# Fitting an antibody to the charged loops of THEM4

An arginine stands on a loop of the acyl-coenzyme A thioesterase THEM4, and in our starting model, acidic side chains from an antibody's light chain gather around it.

The target: METADRDKYGFCFACGKKNPIGLKLDFRFEDEKARAEFTPGPYHESWNGVFHGGLLAVCLDEAFGYVLYFQGLKGMTARMEMRIRKTVRTGQKILLTGEVRKRTRKIVETYARAEFEDGTLAAEATAAMYLADRDSPKSSD

The starting antibody Fv: VH: QVQLVQSGAEVKKPGASVKVSCKASGYTITDYNMSWVRQAPGQGLEWMGVIFKRGPTRYAQKLQGRVTMTTDTSTSTAYMELRSLRSDDTAVYYCARDERDAAAVWGQGTTVTVSS VL: DIQMTQSPSSLSASVGDRVTITCRASEDVYDLLSWYQQKPGKAPKLLIYAADELYTGVPSRFSGSGSGTDFTLTISSLQPEDFATYYCQQSQSPSTFGQGTKLEIK

A model of the two together, with the target as the first chain:
Amino acid sequence: METADRDKYGFCFACGKKNPIGLKLDFRFEDEKARAEFTPGPYHESWNGVFHGGLLAVCLDEAFGYVLYFQGLKGMTARMEMRIRKTVRTGQKILLTGEVRKRTRKIVETYARAEFEDGTLAAEATAAMYLADRDSPKSSD
Amino acid sequence: QVQLVQSGAEVKKPGASVKVSCKASGYTITDYNMSWVRQAPGQGLEWMGVIFKRGPTRYAQKLQGRVTMTTDTSTSTAYMELRSLRSDDTAVYYCARDERDAAAVWGQGTTVTVSS
Amino acid sequence: DIQMTQSPSSLSASVGDRVTITCRASEDVYDLLSWYQQKPGKAPKLLIYAADELYTGVPSRFSGSGSGTDFTLTISSLQPEDFATYYCQQSQSPSTFGQGTKLEIK
């Protein structure tokens, strides 16, 4: 099980350890996917007792980033489409999964989902992730 | 100069294990993903797996459970271990540094012969 | 796994000829396709990455084209040093190689 270095991005709202209002998601690499768990608290609600859909989108967006990160890539979300299938309540644990579908030299098509503990799909998303410049050889000359 | 230098030829019996080393020089080994590729005598290239620069690995399905790829950053050396050897594991084994999703810099190859 | 099929398996050609080798993927690999040259007893050498990008130091007579499932390596004017076996590789995950094309000089 592989884990990311969250100290490097300490103020990231999604994963940063130093962000006092952040979600502090802790992704690991497992079975070729990025995985994390999250239980929404009272400060994450939209309607009373309902996890904010925008924060759910933050969780899924972070899964896109980490599935690339673990595979030596760095990308920015260029396009995201999310579908909420079931309401997530505060206090209700969700299991986050991100995975690569297909990619080009510049773009990674990713998929992410949030599931309840019993495996029921709560939400899912796809994204086109635009890759940062990578694998530039260092020149010693 | 970027260079990958592999350990020497090995002769093994069926059921044994082999661990091939790949010493990297001219760059920081954890800046790039590294692939392992093998080639049986008279045959084509077979992708074995990759160790991503951040540590995770992915292996060819047929080798899952028998192969382990690691990196020792203190010695700038990558390792590929293949266990429970069979005669059809006889091959030349290559390490390669990946650039832009392609195997750009290759080691010289390590011949592994598995025979009774 | 995505299967890669090269055509032809072997061919003979003369110095100066234009040579074309094709590679077909069993499913869409977009542009994650590379080409390699291998001479007997040597490690492979990267020629082309990302379907059409020439790797540093590779002679300009080599070119690649295609996307999706159909890809082509072209040698515009064959030289004696081009006698070798050529491989394509798709780099979706997991990666796979084609079976190789042996190029013989007449």

That arginine is R105. Heavy-chain residues carry the prefix H:, light-chain residues L:, and target residues none, with numbering sequential along each chain. Every structure and outcome here comes from prediction, and nothing is measured. Each design mutates the working design, the best so far, and is compared with it.

## The basic loop and the helix

The first design changes D to N at position L:28 and D to P at position L:31. The backbone of L:D28 hydrogen-bonds to K102, while L:D31 rests against T104 and holds R105 by a salt bridge and a hydrogen bond to its backbone.

Predicted affinity falls sharply, and the model cannot place the antibody reliably. Removing negative charge beside a basic loop is a plausible cause, as is proline's constraint on the backbone.

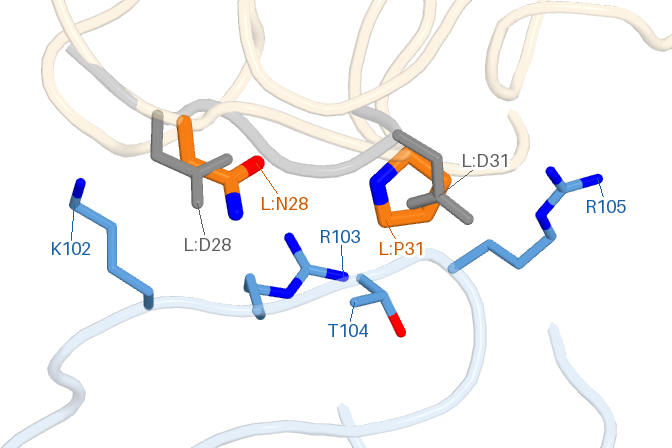
D to N at L:28 and D to P at L:31, overlaid on the earlier pose beside K102 to R105, with old side chains gray, new ones orange and target residues blue. In every panel, a dashed line is a polar contact in that particular model; the text counts only contacts that most of the models share.

Next come R to L at position H:54 and R to K at position H:58. H:R54 lies against Y69 in a target helix, and H:R58 forms a salt bridge with E32.

This is a large predicted regression, with no dependable pose. Lysine keeps the charge but has less reach, and leucine lacks arginine's flat, polar tip. Either could be responsible.

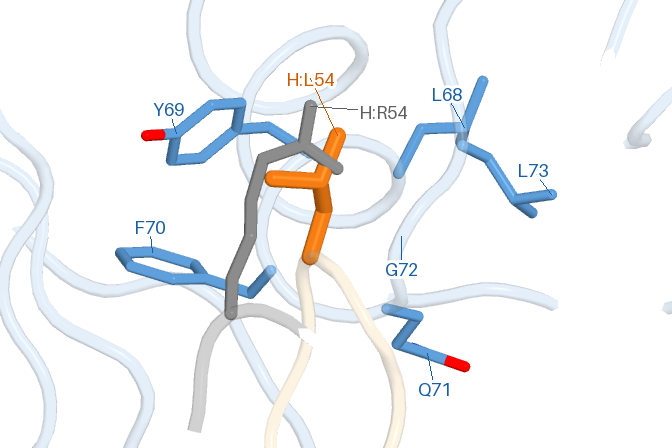
R to L at H:54, overlaid on the earlier pose beside target residues L68 to L73.

## Around the rim

We change P to R at position L:94, in the third light-chain loop, where the proline makes no lasting contact with the target.

Modelled binding improves, and this becomes the working design. The arginine finds no steady partner either, so the contacts leave the gain unexplained.

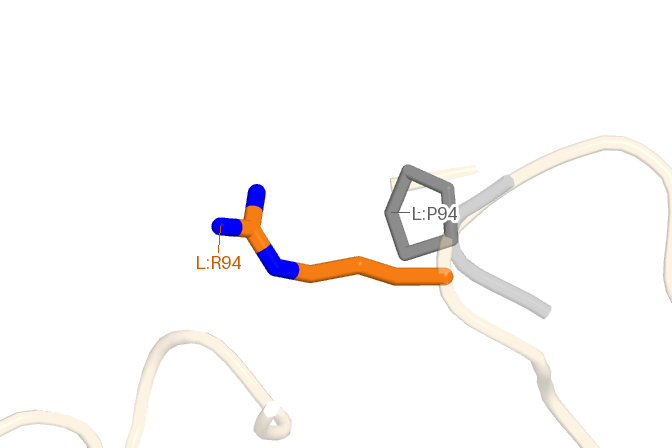
P to R at L:94, with no target residue near enough to draw.

Another design pairs G to R at position H:55 with A to W at position L:50. The glycine has no regular target contact, but the alanine sits against R105 and hydrogen-bonds to it through its backbone.

The predicted verdict is a badly impaired binder, with no convincing placement. Tryptophan may crowd R105, or the heavy-chain loop may need glycine's flexibility.

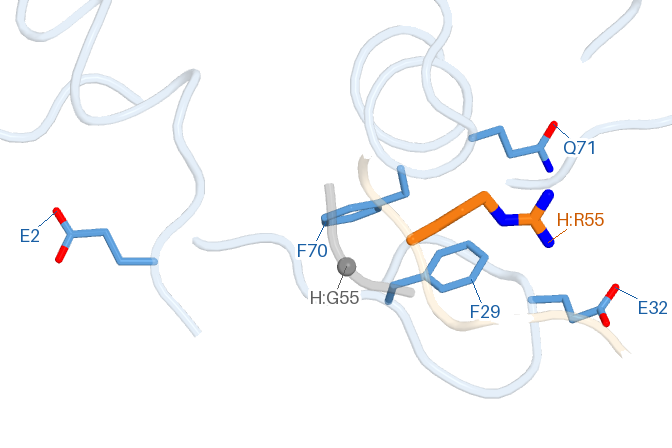
G to R at H:55, shown with E2, F29, E32, F70 and Q71.

The same glycine changes again, G to Y at position H:55, alongside D to Y at position L:52, which replaces a salt-bridge partner of R105.

Predicted affinity drops steeply, and the pose is again uncertain. Both designs that replace this glycine also disturb a neighbor of R105, so we cannot say which region objects.

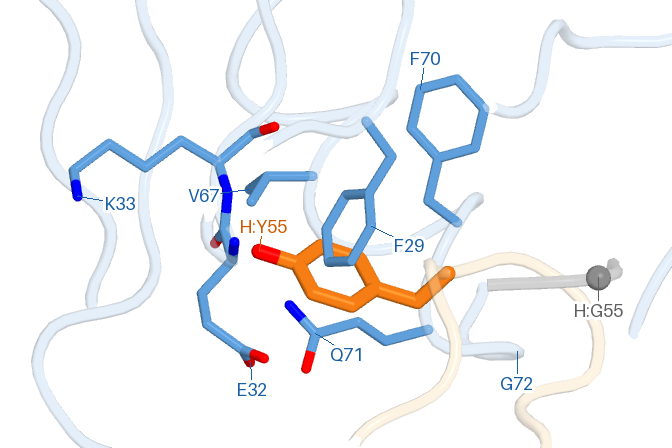
G to Y at H:55, overlaid on the earlier pose near F29, E32, F70 and Q71.

## The aromatic patch and the loops across the site

Now P to L at position H:56 stands alone. The proline nestles against F29 and F70, rings from a target strand and helix.

The prediction is a regression. Leucine keeps F29 but loses F70, and far away, L:D31 slips off T104. The longer side chain may fit poorly enough to shift the whole antibody.

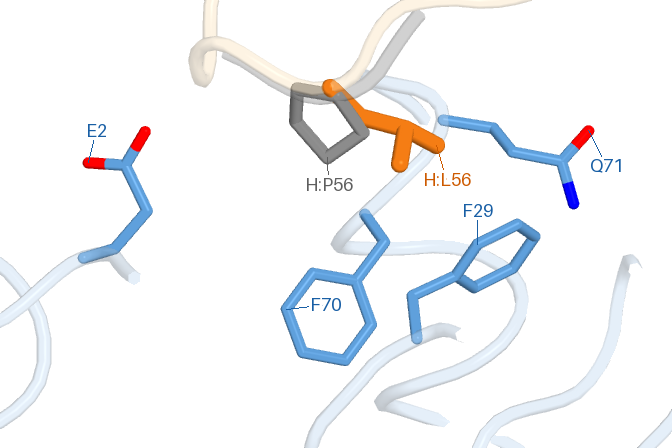
P to L at H:56, with E2, F29, F70 and Q71.

We next make F to Y at position H:52 and L to K at position L:32. The phenylalanine leans on Q71, and the leucine lies along R103, T104 and R105.

Computed binding declines severely, leaving no trustworthy pose. A lysine facing two arginines invites repulsion, though tyrosine's added hydroxyl could also contribute.

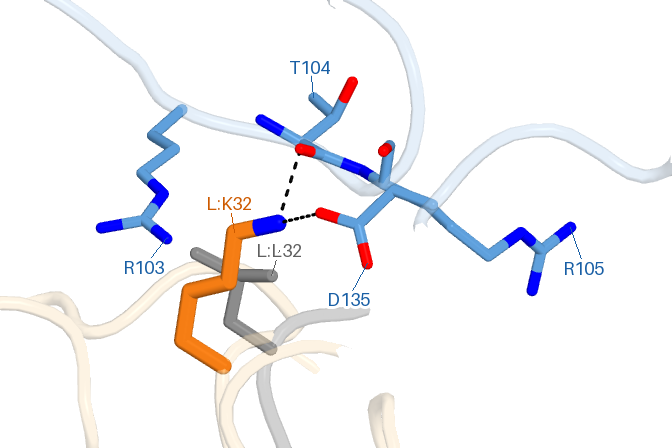
L to K at L:32, with R103, T104, R105 and D135.

The following design combines R to S at position H:100 with D to L at position L:31. H:R100 forms salt bridges with D133 and D135, and its backbone hydrogen-bonds to D135. L:D31 still holds T104 and R105.

The model judges this a much weaker binder and settles on no clear pose. Each mutation removes a charge that complements the target, probably a costly loss, but their shares cannot be separated.

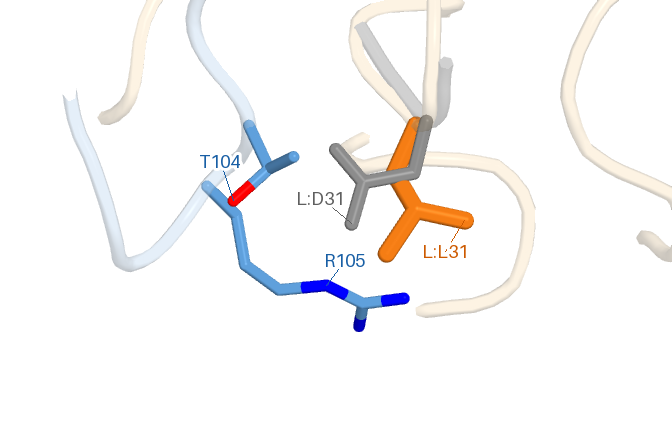
D to L at L:31, overlaid on the earlier pose beside T104 and R105.

Back at the phenylalanine that touches Q71, we try F to W at position H:52.

Predicted affinity rises, and the tryptophan joins the working design. It keeps Q71 and also reaches F29, suggesting that the larger ring fills spare room. Elsewhere, L:R94 gains a salt bridge with E32, L:Q92 meets K102, and H:R100 hydrogen-bonds to the D135 backbone, while H:R58 loses a hydrogen bond to Q71.

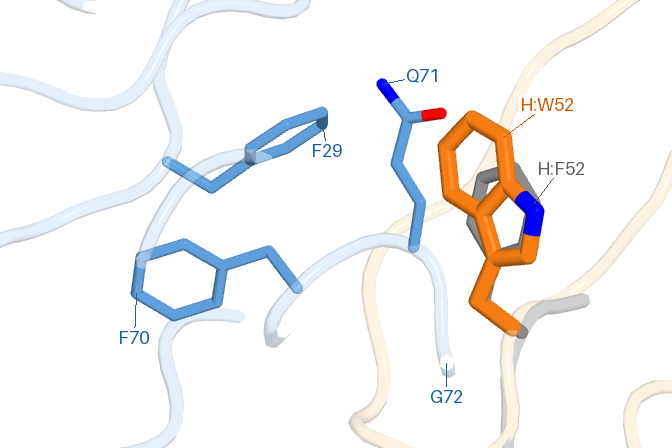
F to W at H:52, with F29, F70, Q71 and G72.

## The third heavy-chain loop

The mutation E to Q at position H:99 neutralizes a glutamate that rests against another acid, the target's D135.

The model sees essentially no change, so the glutamate stays. Glutamine hydrogen-bonds to the S136 backbone and touches S136 and P137, and the light chain picks up contacts with R103, P137 and S139. More contacts evidently need not mean better predicted binding.

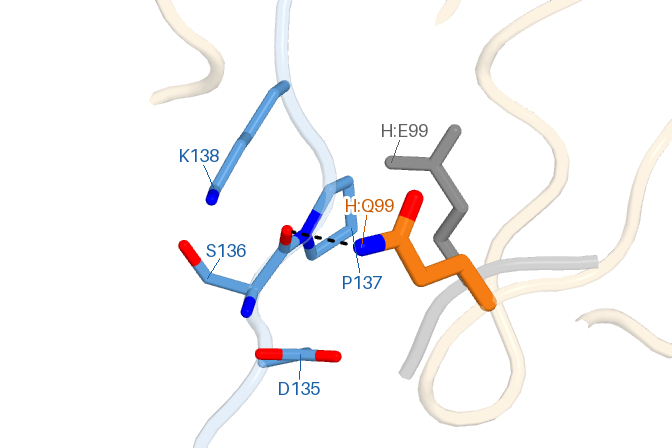
E to Q at H:99, beside D135 to K138.

One residue earlier, we change D to Y at position H:98. This aspartate only grazes D135.

Modelled binding declines dramatically. Tyrosine makes no stable target contact, and H:R100 loses its hydrogen bond to the D135 backbone. Perhaps the aspartate supports the loop's shape, or the ring distorts it.

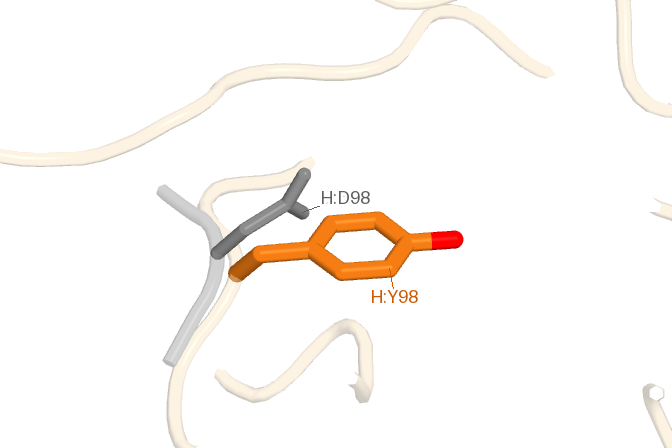
D to Y at H:98, with no target residue close enough to show.

Further along comes D to Q at position H:101. The aspartate forms salt bridges with both R103 and R134.

The predicted result is a heavily impaired binder. Glutamine hydrogen-bonds to R103 and the T104 backbone, but both salt bridges vanish, and H:R54 loses touch with F70. Neutral hydrogen bonds seem a poor substitute for a negative charge between two arginines.

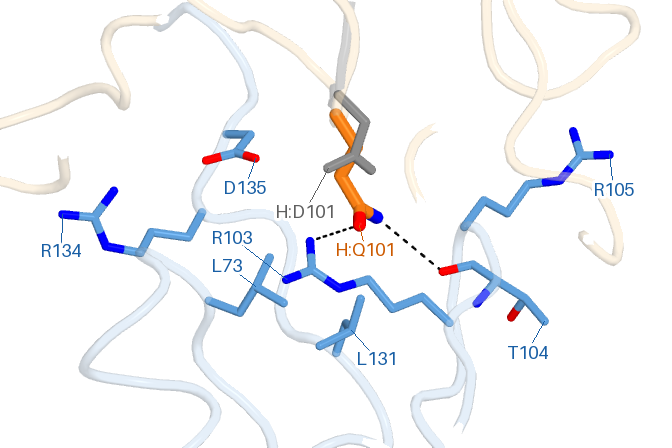
D to Q at H:101, with R103, T104, R134 and D135 among the surrounding residues.

## From E32 across to the arginines

We change R to N at position L:94, where the arginine now pairs with E32.

Predicted affinity falls a long way. Asparagine has no consistent target contact, although the L:S91 backbone gains a hydrogen bond to R103. Arginine outperforms both proline and asparagine here, perhaps because its positive charge suits the neighborhood of E32 even without a fixed bridge.

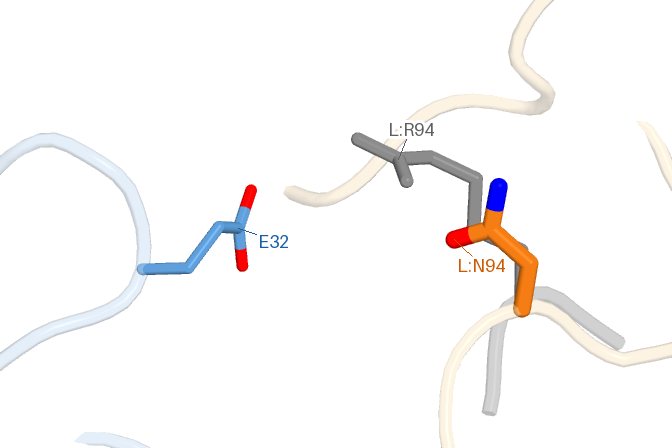
R to N at L:94, shown with E32.

The next design makes W to F at position H:52 and E to Q at position H:99. The tryptophan touches F29 and Q71, and the glutamate touches D135.

Predicted binding is about level, and the working design stands. Phenylalanine contacts F70 and Q71, while glutamine touches P137 and hydrogen-bonds to the backbones of D135 and S136. H:N33 and H:R58 gain hydrogen bonds to Q71, but L:R94 lets go of E32 and L:Q92 of K102. These exchanges may balance, so tryptophan's advantage appears to depend on context.

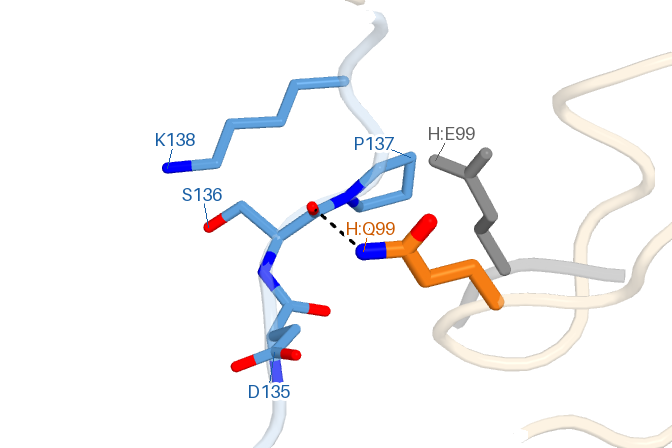
E to Q at H:99 in the paired design, beside D135 to K138.

We then pair Y to F at position H:32 with P to A at position H:56. The tyrosine lies against D135, and the proline against F29 and F70.

Computed binding improves, and both mutations are carried forward. Phenylalanine keeps D135, alanine keeps F29 while trading F70 for E2, and H:R100 loses its hydrogen bond to the D135 backbone. Since leucine at H:56 also gives up F70, size may matter more than that contact, but neither mutation can claim the gain alone.

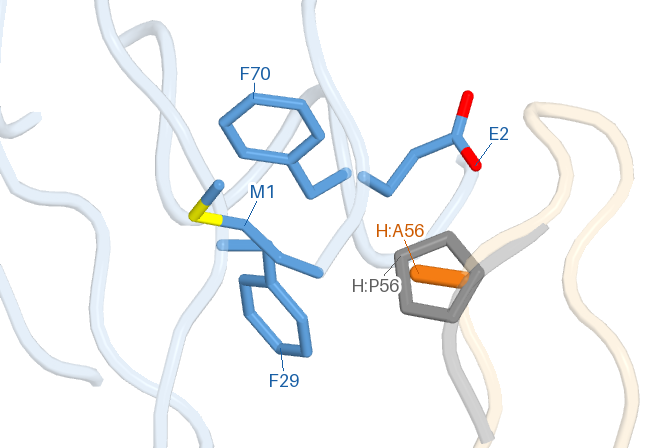
P to A at H:56, with M1, E2, F29 and F70.

On this new background we repeat D to Q at position H:101, where the aspartate still bridges R103 and R134.

The predicted verdict is a far poorer binder. Glutamine again hydrogen-bonds to R103 and the T104 backbone, and the backbones of L:S91 and L:Q92 gain hydrogen bonds to R103. The repeated loss strengthens the case that the charge matters.

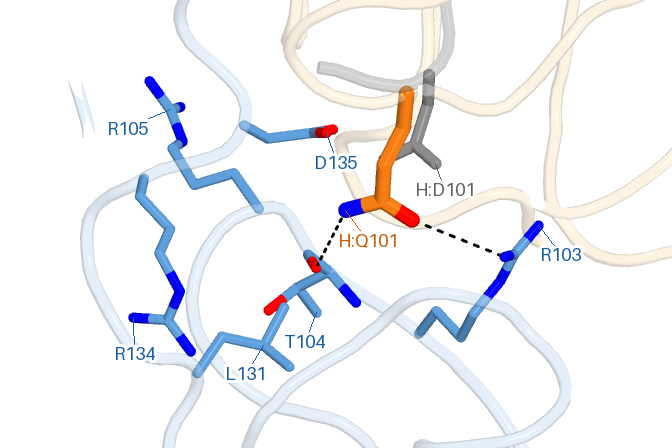
D to Q at H:101 on the updated background, near R103, T104 and R134.

## What THEM4 wants from a binder

The best design carries H:F32, H:W52, H:A56 and L:R94. It is predicted to bind far better than the start, with a confidently modelled interface.

Its sequence: VH: QVQLVQSGAEVKKPGASVKVSCKASGYTITDFNMSWVRQAPGQGLEWMGVIWKRGATRYAQKLQGRVTMTTDTSTSTAYMELRSLRSDDTAVYYCARDERDAAAVWGQGTTVTVSS VL: DIQMTQSPSSLSASVGDRVTITCRASEDVYDLLSWYQQKPGKAPKLLIYAADELYTGVPSRFSGSGSGTDFTLTISSLQPEDFATYYCQQSQSRSTFGQGTKLEIK

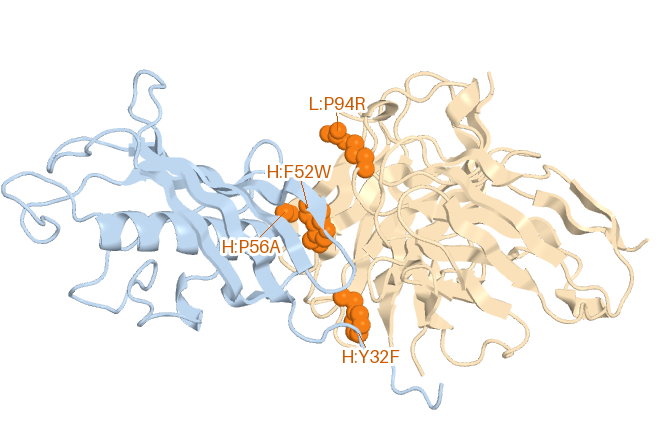
The final complex, with the target pale blue, the binder pale orange and side chains that differ from the start as orange spheres.

Above all, the predictions favor matching charge. The clearest case is aspartate at H:101, between R103 and R134. L:D31, L:D52 and L:E53 surround R105, while H:R58 and H:R100 answer E32 and D133, though these are tested only in pairs or not at all. Arginine is also preferred at L:94, despite making no steady contact in the final model.

For packing, they favor an aromatic ring at H:52, with tryptophan reaching F29 and Q71, and a compact residue at H:56. H:F32 suits D135, and L:A50 and L:L32 fit against the basic loop. H:99 accepts either glutamate or glutamine.

They argue against tyrosine at H:98 and leucine at H:56, and more tentatively against replacing H:G55 or putting bulk or positive charge beside R105. Most clearly, they disfavor trading the salt bridges at H:101 for neutral hydrogen bonds.